Q: The target is a VbhA antitoxin domain-containing protein from Sphingobium, possibly just one domain of it.

Target sequence: MPLSDWELWACAQQVIKQHGAKAPLHLASRIGELATAGDLDGVQTWKAIAERVDQLMDYRAGRPLSKQ

Starting nanobody: QVQLVESGGGLVQAGGSLRLSCAASGSIFSTSSYGWYRQAPGKQRELVAVIYTDGSTNYADSVEGRSTISSDNAKNTVYLQLSSLKPEDTAVYYCNAINVDMSSPPGIPRYWGQGTQVTVSS

In silico complex, binder last:
Amino acid sequence: MPLSDWELWACAQQVIKQHGAKAPLHLASRIGELATAGDLDGVQTWKAIAERVDQLMDYRAGRPLSKQ
Amino acid sequence: QVQLVESGGGLVQAGGSLRLSCAASGSIFSTSSYGWYRQAPGKQRELVAVIYTDGSTNYADSVEGRSTISSDNAKNTVYLQLSSLKPEDTAVYYCNAINVDMSSPPGIPRYWGQGTQVTVSS
Repeated sequence: MPLSDWELWACAQQVIKQHGAKAPLHLASRIGELATAGDLDGVQTWKAIAERVDQLMDYRAGRPLSKQ
Repeated sequence: QVQLVESGGGLVQAGGSLRLSCAASGSIFSTSSYGWYRQAPGKQRELVAVIYTDGSTNYADSVEGRSTISSDNAKNTVYLQLSSLKPEDTAVYYCNAINVDMSSPPGIPRYWGQGTQVTVSS
């Protein structure tokens, strides 16, 4: 079952809490692993989370950090 | 594994109030976000309120101004305070939790309680 909108925001917040400025790096790695495994639903879900991470980081600091 | 147990439902007169509780087992309470849903007979389940790990909240329009979601970390419990209750608030209320851990496999576990019945008489 796909995540609802509030669940996607909740996941984004939790990822930022766990990784701070490195969140985009960890998300890119996870999306890449899912893509290599052929898990297209996982890719879609984690891309949606990553989009929300970018928005939350833009809100606070402008552009998201691309890497630390 | 995480277990969520709702309580606090019951029969109440219109205009009354209830506080619903969602007790979470396990060590993930402070790293989870919680939602309250409700489902009336013959209707689709609907979101009522959300509390995020940073303490921020959101409410459905149907309960805005008549509900408060809160948490008590010492008791590992999330609350939904309902006031000015109406017969249309009659439903089973469900607690839901979501937790993501980037050190775990990529699945995103979601947890549901068994529900607690709220019945509002006119």

Where is the site?

A: It is mostly helical, including target W6, E7, A10, C11, Q13, Q14, R30 and W46, with L3 on a loop. All structures and binding effects here are computed, not measured. Numbering is sequential along each chain rather than by an antibody scheme. Each variant is compared with the baseline, the best design so far.

Q: In the nanobody's CDR3, the backbone of S104 hydrogen-bonds to target R30. What does S104N do?

A: Predicted affinity is about the same. Asparagine makes no lasting target contact, so that bond seems dispensable.

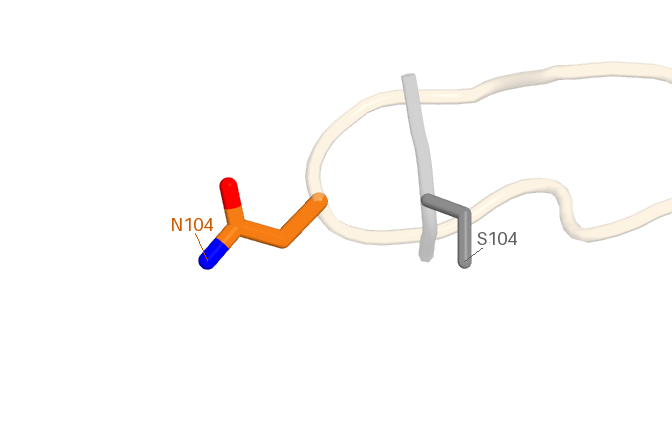
S104N, with no target residue near enough to draw; close-ups show old side chains in gray, new ones in orange and target residues in blue. In every panel, a dashed line is a polar contact in that particular model; some don't hold up in repeat predictions, and the text doesn't count them.

Q: S56 in CDR2 only grazes target Q13. What about S56G?

A: Predicted binding hardly changes. Glycine loses that light touch, which probably contributes little.

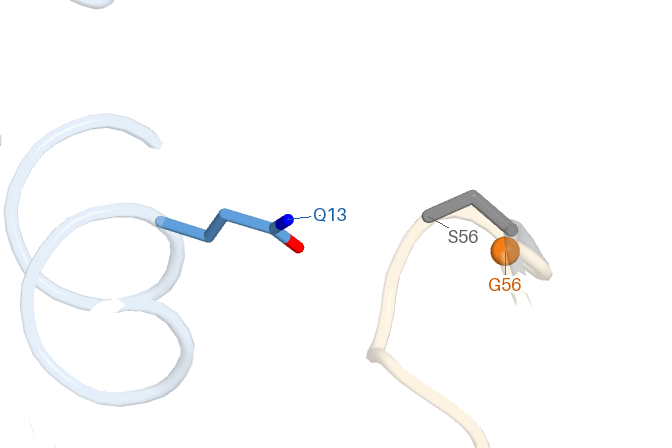
S56G beside target Q13.

Q: T53E changes a CDR2 residue that hydrogen-bonds to target Q13 through backbone and side chain. How does it fare?

A: It comes out level in the prediction. Glutamate trades those bonds for packing and a salt bridge with target K17, while binder T31 gains a backbone bond to target Q14. Gains and losses may cancel.

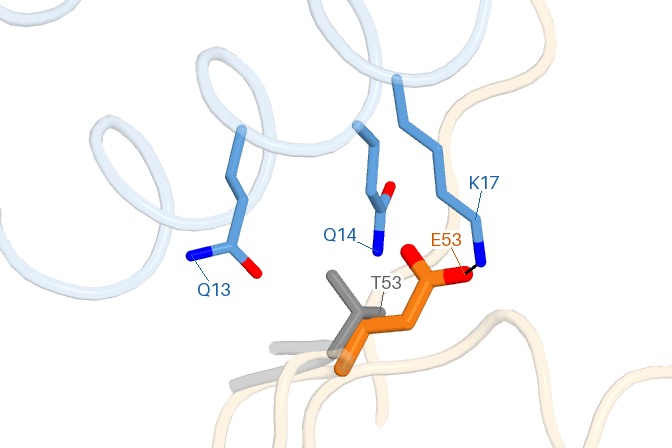
T53E with target Q13, Q14 and K17.

Q: CDR3's I98 rests against target L3, W6, E7 and C11, and its backbone bonds to Q14. And I98V?

A: It is expected to make little difference. The shorter valine keeps only W6 and E7. Target Q14 loses bonds to binder S33 and V100 but gains one to T53, perhaps partly compensating.

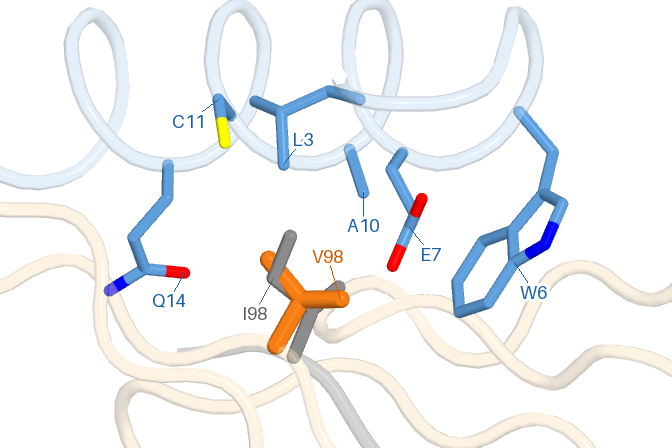
I98V among target L3, W6, E7, A10, C11 and Q14.

Q: P105 in CDR3 brushes target R30. What happens with P105A?

A: Predicted affinity holds steady. Alanine brushes R30 too, though binder Y52 loses contact with target W9. The proline ring appears unnecessary.

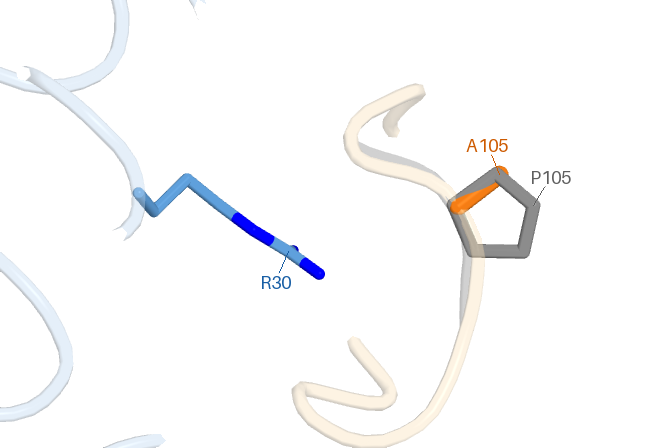
P105A near target R30.

Q: S33 in CDR1 hydrogen-bonds to target Q14. What does S33R do?

A: Predicted binding is far weaker. The nanobody cannot be placed reliably, so there are no new contacts to read. Arginine may simply be too large for the space.

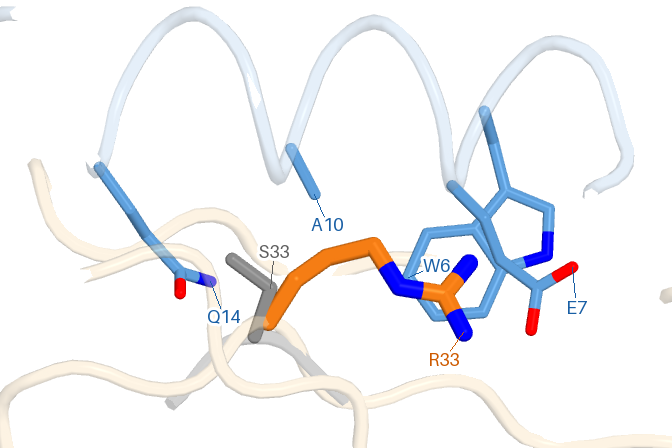
S33R laid onto the earlier design's pose, with target W6, E7, A10 and Q14.

Q: And S33I, replacing that same Q14-bonding serine?

A: It comes out behind in the prediction. Isoleucine lies against target A10, C11 and Q14 but has no hydroxyl for the bond. Binder T53 switches its bonding from target Q13 to Q14, and Y52 leaves target W9, suggesting that the bulk disturbs CDR2.

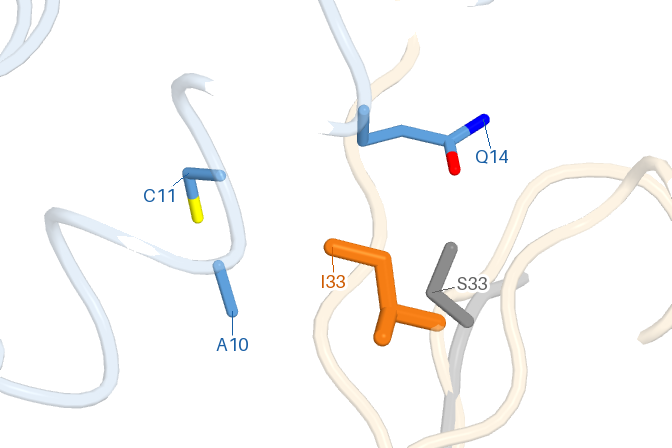
S33I with target A10, C11 and Q14, the old binder laid onto the new pose.

Q: D101 in CDR3 lightly touches target Q18 and R30. Does D101N matter?

A: Predicted affinity is essentially unchanged. Asparagine touches both just as lightly, so the negative charge seems unimportant.

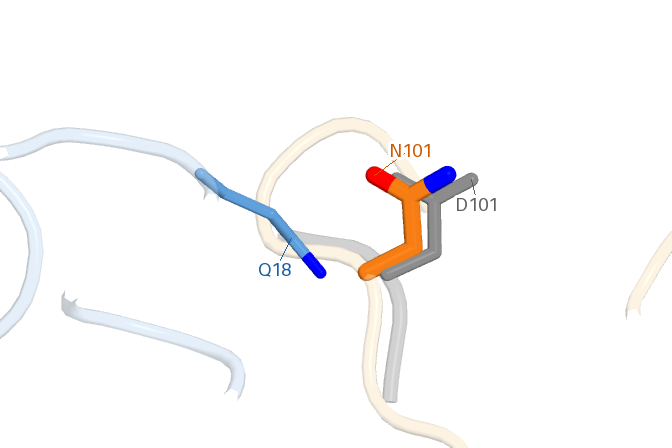
D101N beside target Q18.

Q: Back at the proline skimming target R30, what about P105K?

A: It finishes even in the prediction. Lysine also just skims R30, and this peripheral position apparently tolerates a positive charge.

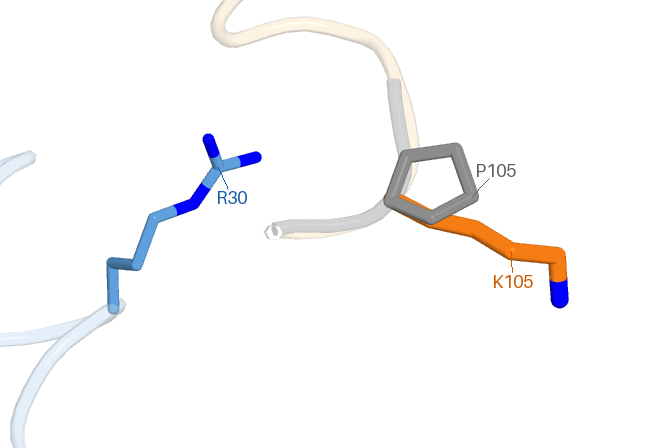
P105K near target R30.

Q: P109 in CDR3 has no persistent target contact. What does P109F do?

A: Predicted affinity is higher, and this variant becomes the baseline. Phenylalanine has no persistent contact either, so contacts don't explain the gain. Replacing proline might change the loop's preferred shape.

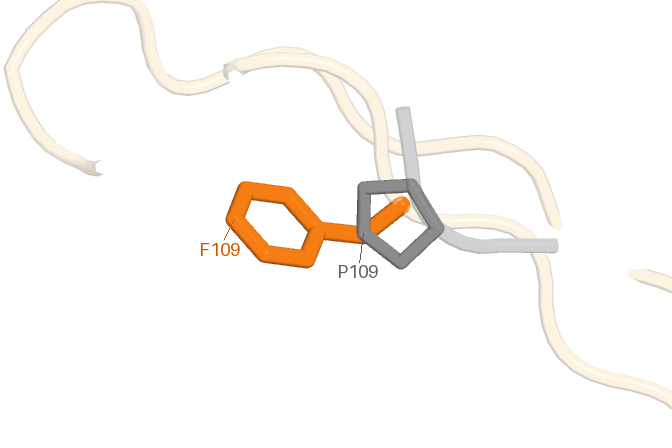
P109F, with no target residue near enough to draw.

Q: Next door, I108 leans on target L3 and W46. How does I108T compare?

A: Predicted binding stays about level. Threonine loses both contacts, and binder T53, I98 and M102 shed some packing. However, binder P106 reaches target T45 and F109 reaches W46, which may make up for it.

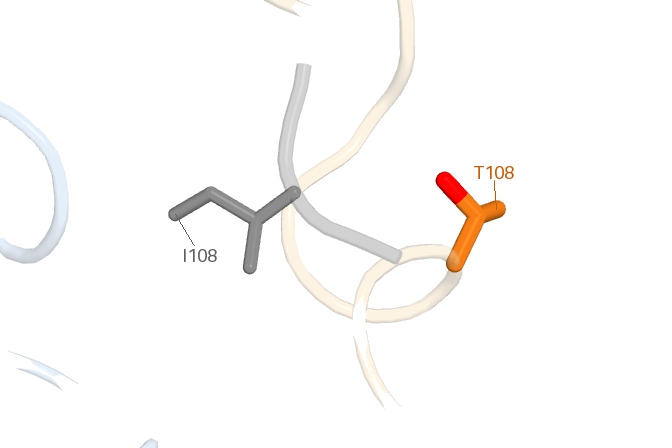
I108T, the old binder laid onto the new pose, with no target residue near enough to draw.

Q: Y52 in CDR2 lies against target W9 and A10. What about Y52I?

A: The mutation is expected to hurt. Isoleucine keeps only A10, and binder T53 loses its packing with target Q14. The broad aromatic ring probably covers this patch better than a short branched chain.

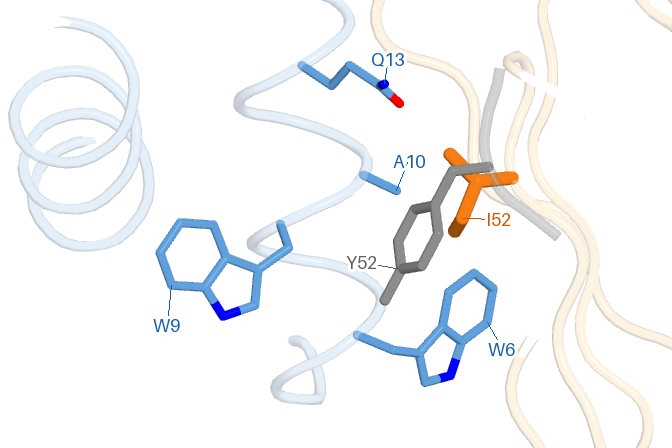
Y52I with target W6, W9, A10 and Q13.

Q: In the baseline, CDR3's P106 makes a backbone hydrogen bond to target R30. And P106I?

A: Predicted affinity scarcely moves. Isoleucine only grazes target R30 and W46, and binder M102 loses target V15. The backbones of binder S104 and P105 now bond to R30, apparently taking over that role.

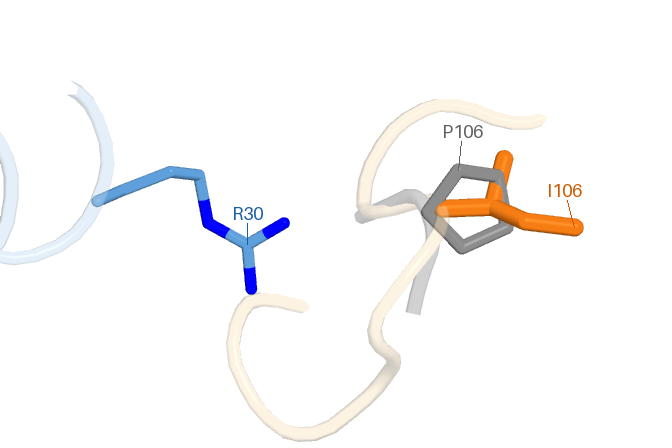
P106I beside target R30.

Q: R110 in CDR3 forms a salt bridge with target E7 and bonds to the backbone of target P2. What does R110Y do?

A: It comes out neither ahead nor behind in the prediction. Tyrosine contacts target L3 and E7 and hydrogen-bonds to E7, plausibly replacing the salt bridge. Binder V100 gains target W46, S104 bonds to target E33, and the backbone bond to target R30 passes from P106 to S103.

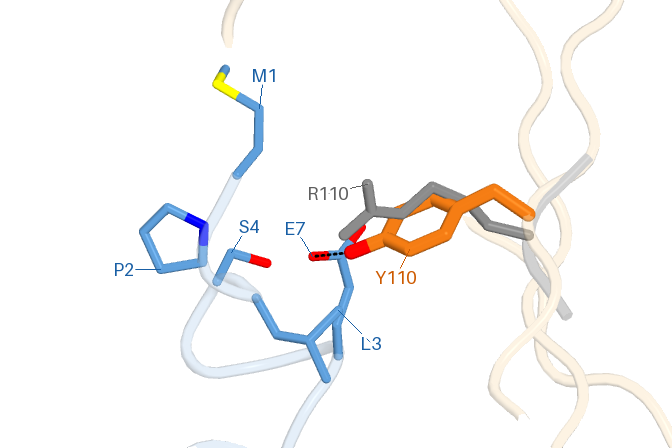
R110Y with target M1, P2, L3, S4 and E7.

Q: And R110K, replacing the same arginine that holds target E7 and P2?

A: Predicted binding is stronger, so R110K joins P109F in the baseline. Lysine gives up P2 but keeps the E7 salt bridge and rests against target L3. Binder V100 gains target W46, S104 bonds to E33, and P106 loses its R30 bond while meeting L34. Tyrosine produces several of these shifts too, so lysine's advantage may lie in combining L3 packing with the charge pair.

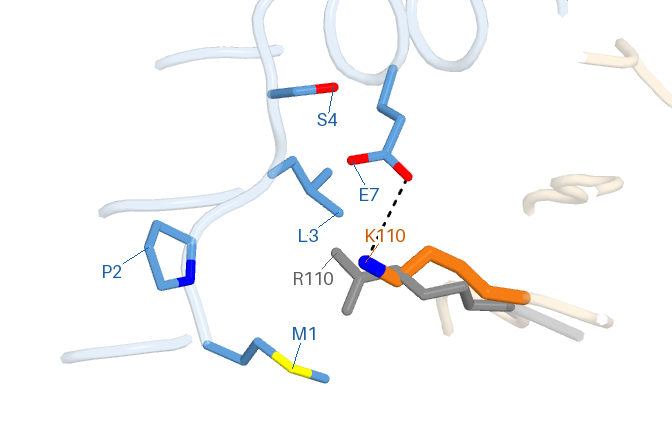
R110K with target M1, P2, L3, S4 and E7.

Q: N96, at the base of CDR3, makes only slight contact with target W6 and E7. How does N96W fare?

A: Predicted affinity is lower. Tryptophan presses against E7 and binder T53 gains target K17, but target W6 loses its hydrogen bond to framework Y37 and its packing with binder I98. The large ring likely disrupts the fit around W6.

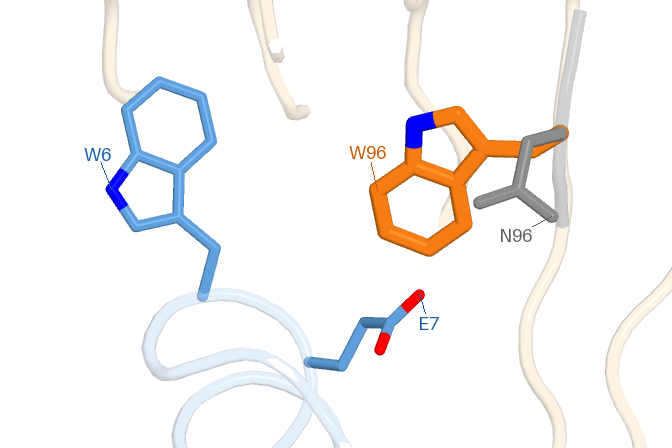
N96W with target W6 and E7.

Q: I108 now nestles against target L3, C11 and W46. What about I108F?

A: It comes out far behind in the prediction. Phenylalanine keeps L3 and W46 but exchanges C11 for target T45. Binder S104 loses target E33, and P106 loses L34. Since the smaller threonine is tolerated in the earlier baseline, the ring is probably too bulky and displaces the loop.

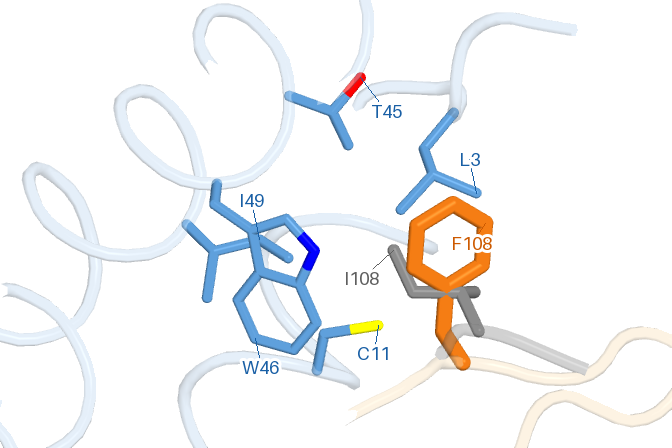
I108F among target L3, C11, T45, W46 and I49.

Q: Returning to the CDR1 serine bonded to target Q14, what does S33Q do?

A: Predicted binding is weaker. Glutamine still bonds to Q14, adds a bond to the backbone of target A10 and lies against both, while binder Y37 gains packing with target W6. Those contacts don't explain the loss, but arginine, isoleucine and glutamine all exceed serine in size, which suggests limited room.

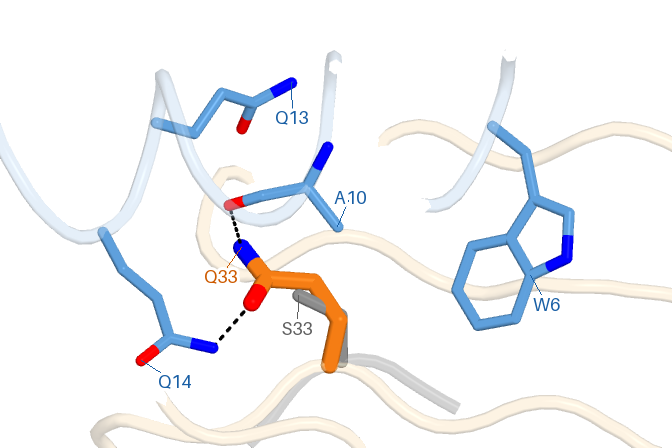
S33Q with target W6, A10, Q13 and Q14.

Q: Which design is best overall?

A: It is P109F/R110K, whose predicted affinity is far higher than the starting nanobody's, with a confidently modelled interface.

Final sequence: QVQLVESGGGLVQAGGSLRLSCAASGSIFSTSSYGWYRQAPGKQRELVAVIYTDGSTNYADSVEGRSTISSDNAKNTVYLQLSSLKPEDTAVYYCNAINVDMSSPPGIFKYWGQGTQVTVSS

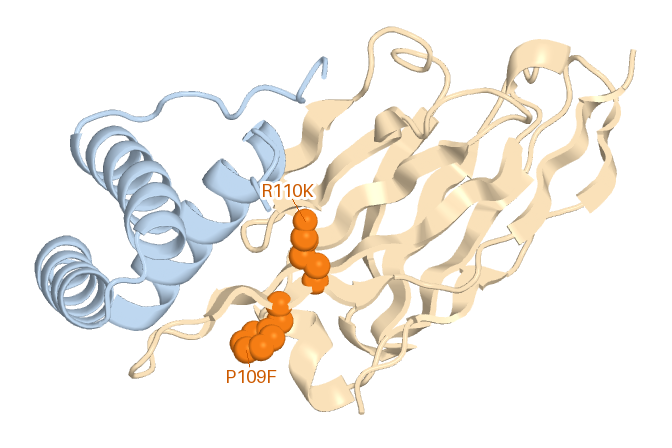
The final complex, with the target in pale blue, the binder in pale orange and side chains that differ from the start as orange spheres.

Q: What does this target want from a binder?

A: The predictions favor hydrophobic CDR3 side chains along the helices: I98 against target W6 and C11, V100 against C11 and W46, M102 against V15, L27 and W46, and I108 against L3, C11 and W46. Framework Y37 and L47 join CDR2's V50 around target W6. V100, M102 and those W6 partners are never mutated, so their importance is inferred from contacts alone.

Around that core, the predictions favor a small serine at binder 33 bonding to target Q14, aromatic Y52 over target W9 and A10, and lysine at 110 pairing with target E7. Phenylalanine is preferred to proline at 109 for reasons that remain unclear. Polar T53 and D54 hold target Q13, although glutamate at 53 can use K17 instead. Binder positions 56, 101 and 104 to 106 tolerate the mutations tried.

The changes to avoid, according to the predictions, are larger side chains at binder 33, bulky rings at 96 or 108, and loss of the ring at 52, even where the replacement makes new contacts.